# Minibinder variants against a NifU C-terminal domain protein

The target was a bacterial NIF system FeS cluster assembly NifU C-terminal domain-containing protein.

Target sequence: MPEKVEAGLGREKVEAALDKVRPALQADGGDVELVDVKDGVVTVRLTGACGGCPMSTMTLRMGVERVLRQELPEVKKLVAV

Starting binder sequence: PSPLMADLKFLLAIMRKFRRAMRRKDVRAMEFYRQRHKAMFQDSDDARELGRAMDRQIRRVKRELQ

Predicted complex (target, then binder):
Amino acid sequence: MPEKVEAGLGREKVEAALDKVRPALQADGGDVELVDVKDGVVTVRLTGACGGCPMSTMTLRMGVERVLRQELPEVKKLVAV
Amino acid sequence: PSPLMADLKFLLAIMRKFRRAMRRKDVRAMEFYRQRHKAMFQDSDDARELGRAMDRQIRRVKRELQ
Repeated sequence: MPEKVEAGLGREKVEAALDKVRPALQADGGDVELVDVKDGVVTVRLTGACGGCPMSTMTLRMGVERVLRQELPEVKKLVAV
Repeated sequence: PSPLMADLKFLLAIMRKFRRAMRRKDVRAMEFYRQRHKAMFQDSDDARELGRAMDRQIRRVKRELQ
């Protein structure tokens, strides 16, 4: 297993963590797309049937961020675009 | 599933039901699911922000029904 050279956060780790939440999002008619990972900030696009409701965006961001930060302590913030 | 995954599923279910109640203008159901959210999710700024958004929608629907 390759050793990380630095304490940085990579897209591969973030994508793996997002895959853990995707079944729950998809069951609710939504999904998540990884847009960018930079300086501890993870940018995602929330998609699916919930995209037209502002509270759906808040709900998904709230739930996804908690899981991401537990799986990846390096995550400082989740931004939804 | 992990405790956080269970919380995510519960949150999604509560919010789906709140949105359905909102479309039906069913204030009693809206208030019920707002209280379920409040009981389970009060540990972050995001949770409190979502709760305030739910409260705003409850007030809006009440005004429409007057």

All structures and binding outcomes here are predictions from modeled interfaces, not measurements.

## Around target D28 and M62

The first candidate carried L12W in binder helix 1, where the leucine had rested against target A24, L25 and D28. The edit was computed to be unfavorable, and the starting design remained the baseline. The binder could no longer be placed reliably on the target, possibly because tryptophan was too bulky for the space that leucine filled.

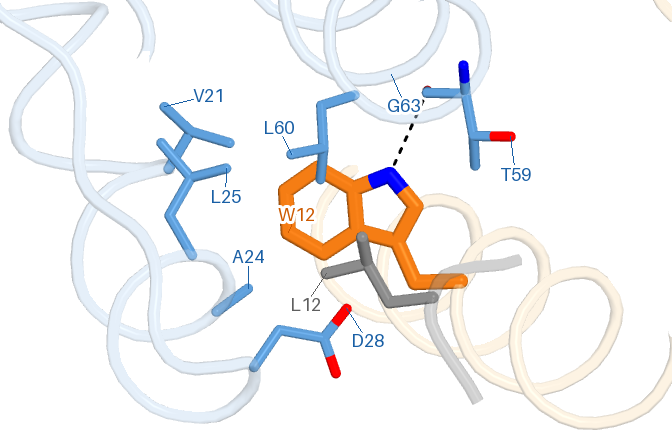
L12W near target A24, L25 and D28, with the old side chain in gray, the new one in orange and target residues in blue. The close-ups each come from a single predicted structure, whose polar contacts are dashed; a bond that most other predictions lack is treated as absent in the text.

The next candidate combined R19K in helix 1 with L50K in helix 3. Binder R19 had formed a salt bridge with target D28 and a hydrogen bond to S56, while binder L50 had lain against target M55 and M58. Together the edits were computed to be unfavorable, and neither was kept. No dependable model of the complex emerged. A charge among the methionines may have been costly, as may the loss of arginine's hydrogen-bonding geometry, but the effects could not be separated.

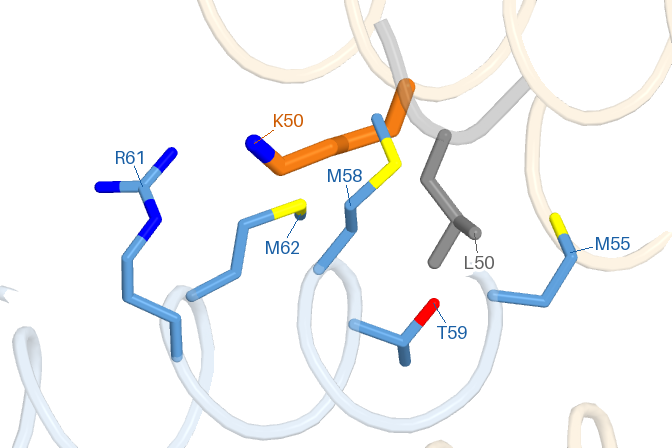
L50K beside target M55, M58, T59 and M62.

D46N removed a negative charge from binder helix 3. The aspartate had paired with target R61 and touched M62, but it also sat close to the negatively charged target E65. This candidate was computed to be favorable and became the baseline. N46 packed against target R61, M62 and E65, with hydrogen bonds to R61, E65 and the backbone of L78. The neutral amide probably turned a repulsion into an attraction. Elsewhere, binder L4 lost contact with target R66, and binder R19 lost its salt bridge to target D28.

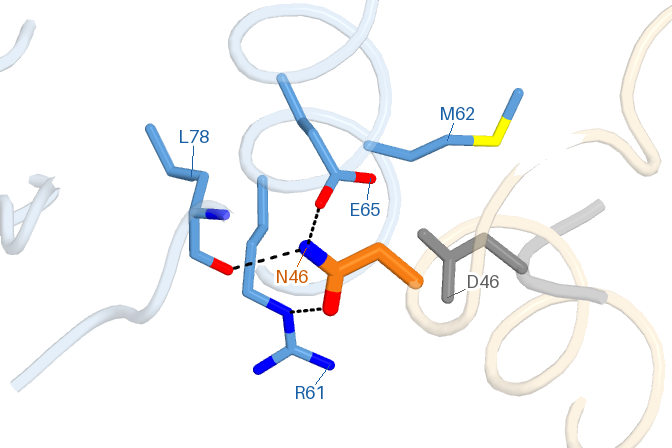
D46N among target R61, M62, E65 and L78.

In binder helix 2, H37T replaced a histidine that had leaned on target M62. The computed effect was neutral, so the baseline kept H37. Threonine made no lasting contact with the target, while binder E49 gained one with target M58. The histidine's contact was probably a minor part of the interface.

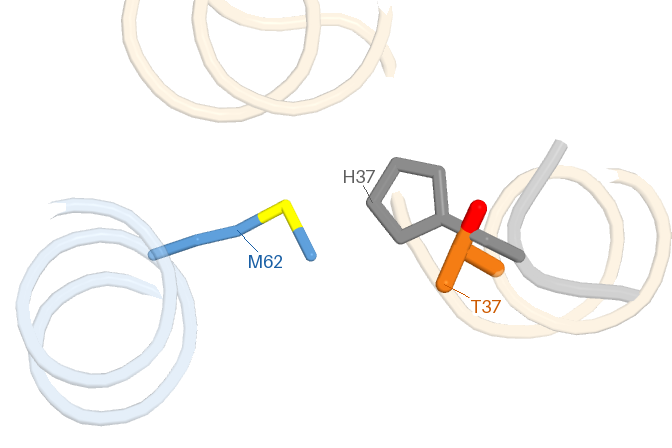
H37T next to target M62.

## Along the target helix at M55 and T59

Binder M15, in helix 1, had packed against target M55 and T59 before the edit M15W. The change was computed to be unfavorable and was dropped. Tryptophan reached target C53, M55, S56 and T59 and formed a hydrogen bond to S56, so the contacts alone did not explain the result. A rigid ring may have fitted this surface less comfortably than flexible methionine.

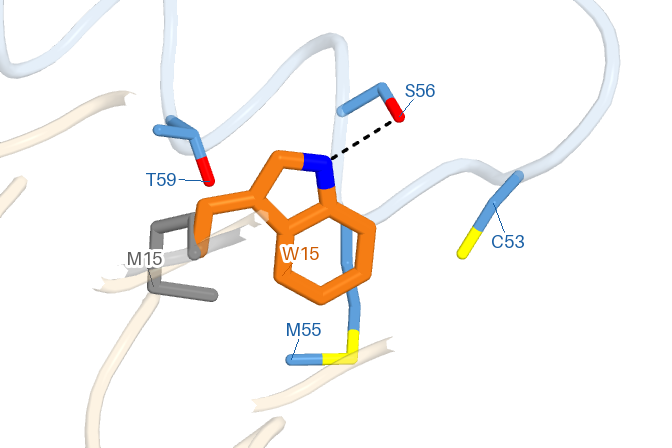
M15W with target C53, M55, S56 and T59.

L50T changed the helix 3 leucine, which in this baseline touched target M58 and T59. Threonine was computed to be unfavorable, and leucine stayed. T50 contacted target M62 instead. Binder L11 lost target T59, and binder M15 and Q57 lost target M55, although binder R19 picked up M55. The shorter, more polar side chain seemed to loosen the packing of both binder helices against this stretch.

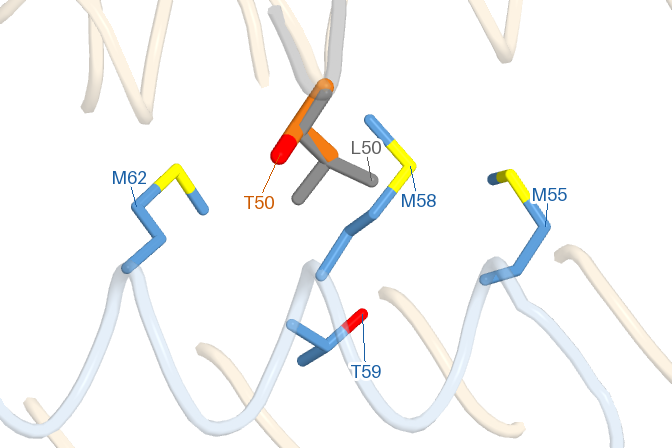
L50T facing target M55, M58, T59 and M62.

L11R put a charged residue in helix 1, where leucine had sat against target T59 and M62. It was computed to be strongly unfavorable, leaving the baseline unchanged. The modeling gave no trustworthy bound arrangement. A likely reason was that arginine brought a long, charged side chain into a largely nonpolar part of the interface, where little could compensate for its loss of water.

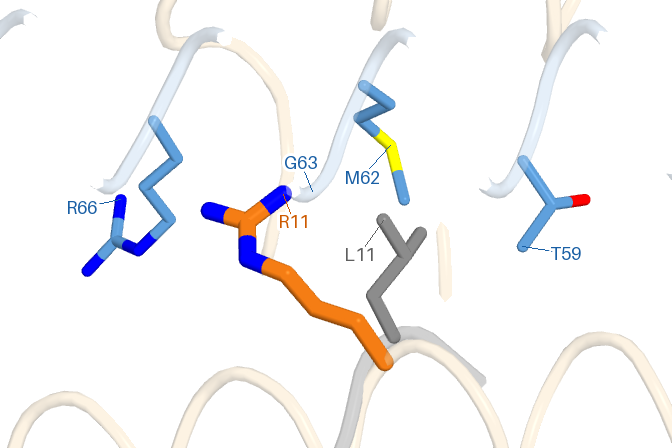
L11R near target T59, M62, G63 and R66.

## Helix 1 at target Q70 and A24

Near the binder's N-terminus, L4A shortened a side chain that had contacted target V67, Q70 and E71. The edit was computed to be favorable and joined D46N in the baseline. A4 lay against target R66, V67 and Q70, and its backbone formed a hydrogen bond to Q70. Binder S2 also gained a hydrogen bond to target Q70, while binder L8 lost contact with target A24. The smaller residue may have let the start of the helix settle closer to the target.

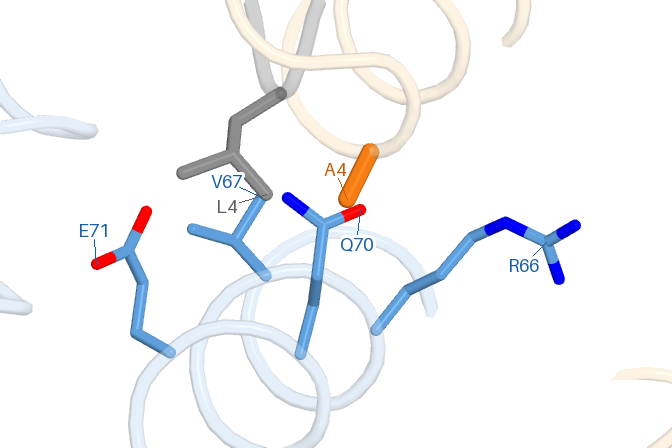
L4A alongside target R66, V67, Q70 and E71.

L12H replaced the binder leucine that now touched target A24 and D28. Computed to be unfavorable, it was not carried forward. Histidine made a hydrogen bond to target D28 but gave up the leucine's packing. Farther along the helix, binder S2, A4 and L8 lost contacts with target Q70, R66 and V67, respectively. Taken with L12W, this suggested that the site suited an aliphatic side chain better than a flat ring.

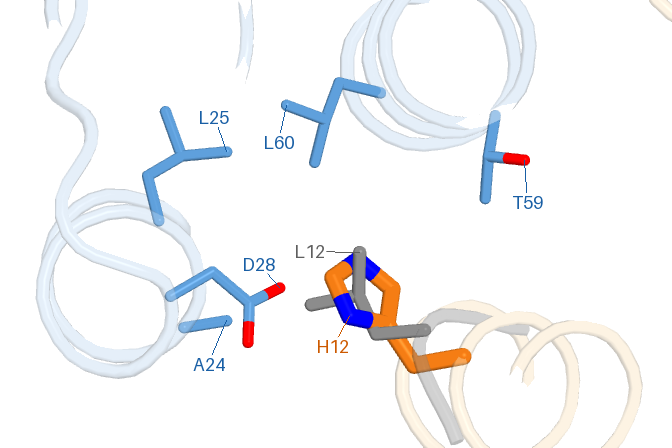
L12H beside target A24, L25 and D28.

## Helix 3 at target M55 and M58

Binder A53 had touched target M58, and A53W greatly enlarged it. The candidate was computed to be unfavorable, so alanine was retained. W53 covered both M55 and M58 of the target, and binder R19 also reached M55. However, binder F18 and Q57 lost that methionine, and binder M5 lost target V67. The tryptophan appeared to make its contact at the expense of existing packing.

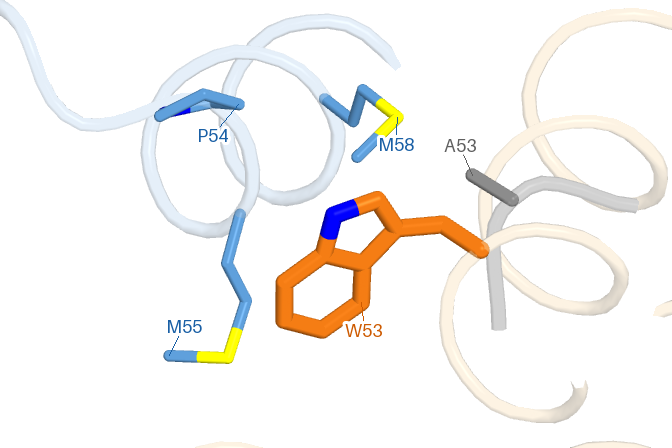
A53W with target P54, M55 and M58.

Another candidate paired H37V in helix 2 with Q57L in helix 3. Binder H37 had only grazed target M62, and binder Q57 had rested on target M55. The pair was computed to be unfavorable and was set aside. Both new residues made much the same contacts as the old ones. Elsewhere, binder F18 lost target M55, binder L50 lost target T59, and binder D43 lost a salt bridge to target R66. These indirect losses might explain the result, though neither edit could be singled out.

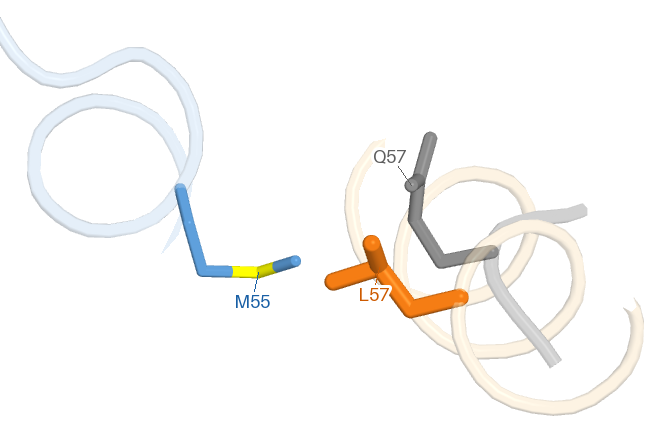
Q57L next to target M55.

L50F introduced an aromatic ring where the binder leucine had met target M58 and T59. This was computed to be highly unfavorable, and the baseline stood. No reliable binding position was found. With lysine and threonine also appearing in unfavorable candidates, position 50 seemed to require leucine's size and shape as well as its nonpolar character.

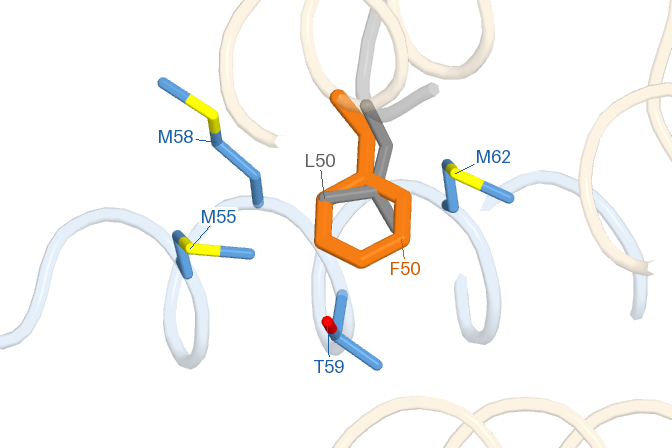
L50F among target M55, M58, T59 and M62.

## Around target R66, M55 and A24

D7G removed a helix 1 side chain that had packed against target R66 and formed a salt bridge with it. Glycine was computed to be favorable and entered the baseline alongside L4A and D46N. G7 made only glancing contact with target R66. Binder S2 also lost its hydrogen bond to target Q70, and binder A4 lost target R66. The contacts did not account for the gain, although salt bridges can contribute little once the cost of taking their charges out of water is paid.

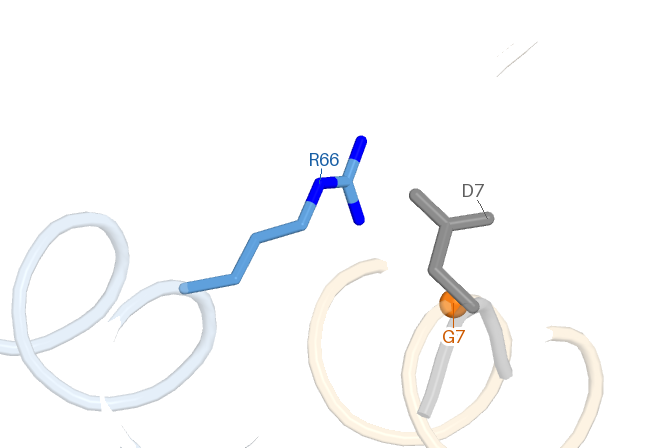
D7G beside target R66.

F18Y added a hydroxyl to the helix 1 ring that had lain against target M55. The edit was computed to be about neutral, and phenylalanine was kept. Tyrosine held the same contact, suggesting that the ring did the work and the hydroxyl added little.

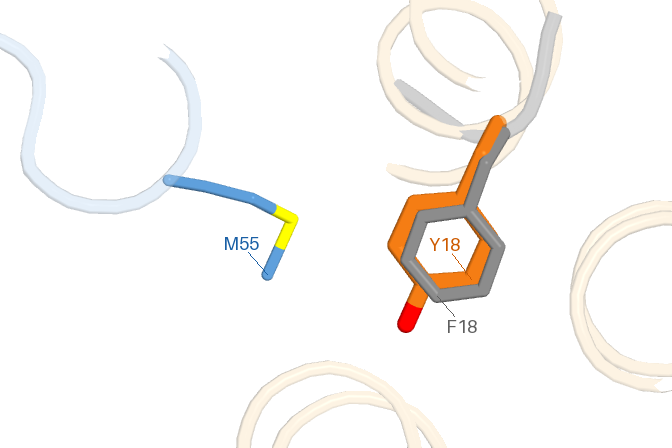
F18Y with target M55.

K9H in helix 1 was tested together with Q57N in helix 3. In the baseline, binder K9 had no persistent target contact, while binder Q57 touched target M55. The combination was computed to be favorable, and both edits were carried forward. H9 packed against target A24, whereas the shorter N57 only brushed target M55. The new contact with A24 may have helped, or a smaller residue may have eased crowding near M55, but neither edit was tested alone.

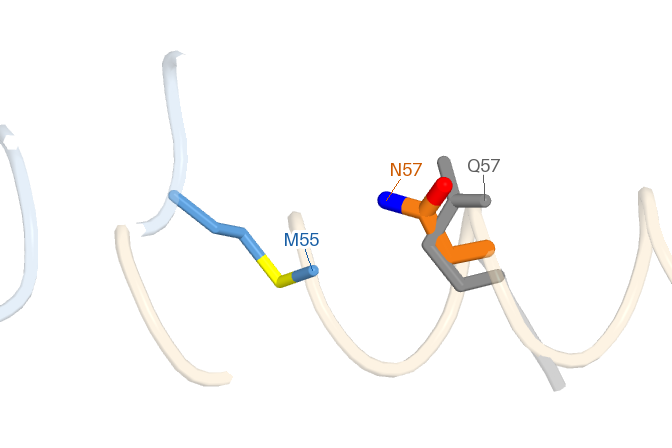
Q57N near target M55.

F18I exchanged the binder ring resting on target M55 for a branched aliphatic side chain. Isoleucine was computed to be strongly unfavorable and was not adopted. It scarcely reached target M55, although binder A53 gained contact there. Since tyrosine had been tolerated, the position probably depended on the reach and broad face of an aromatic ring, which generally packs well against methionine sulfur.

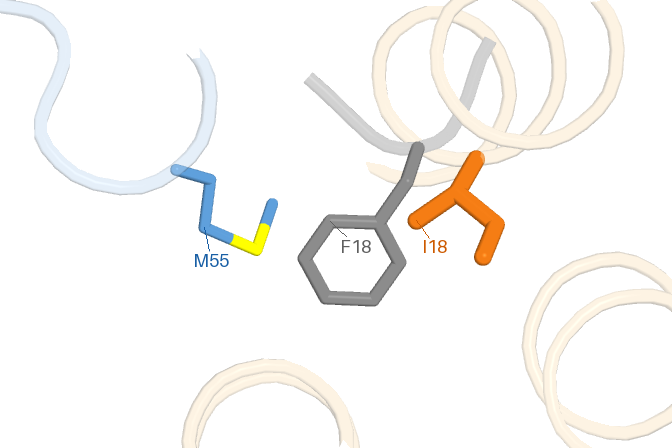
F18I facing target M55.

## The whole interface

The best design carried L4A, D7G, K9H, D46N and Q57N. It was computed to be far more favorable than the starting binder, and its interface was modeled with confidence.

Final binder sequence: PSPAMAGLHFLLAIMRKFRRAMRRKDVRAMEFYRQRHKAMFQDSDNARELGRAMDRNIRRVKRELQ

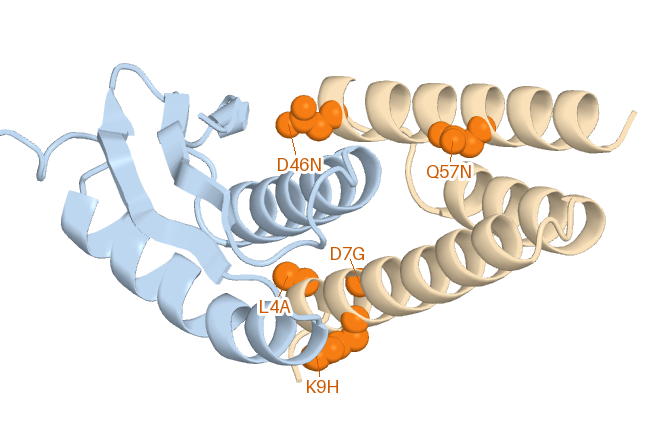
The final complex, with the target in pale blue, the binder in pale orange and side chains that differ from the start as orange spheres.

The predictions favored a core of medium-sized nonpolar side chains. On binder helix 1, L11 met target T59 and M62, L12 met target A24 and D28, and M15 met target T59. From helix 3, L50 packed against target M58, T59 and M62, with the small A53 also touching M58. Binder position 18 favored an aromatic ring, either phenylalanine or tyrosine, against target M55. Binder M5, L8, M22, F41 and A47 extended the nonpolar surface but were never varied.

Around that core, the predictions favored a neutral amide at binder position 46, able to form hydrogen bonds with both R61 and E65 of the target. They also favored small residues at binder positions 4 and 7, near target Q70 and R66, and binder H9 and N57 as a pair. The final model had salt bridges from binder R16 and R19 to target D28, from binder D43 to target R66, and from binder E49 to target R61, though their separate contributions were not tested.

The predictions argued against a charge at binder position 11, rings at 12, 15, 50 or 53, a small polar residue at 50, and loss of the ring at 18. Overall, they favored preserving the fit of the nonpolar core while trimming bulk and mismatched charge around it.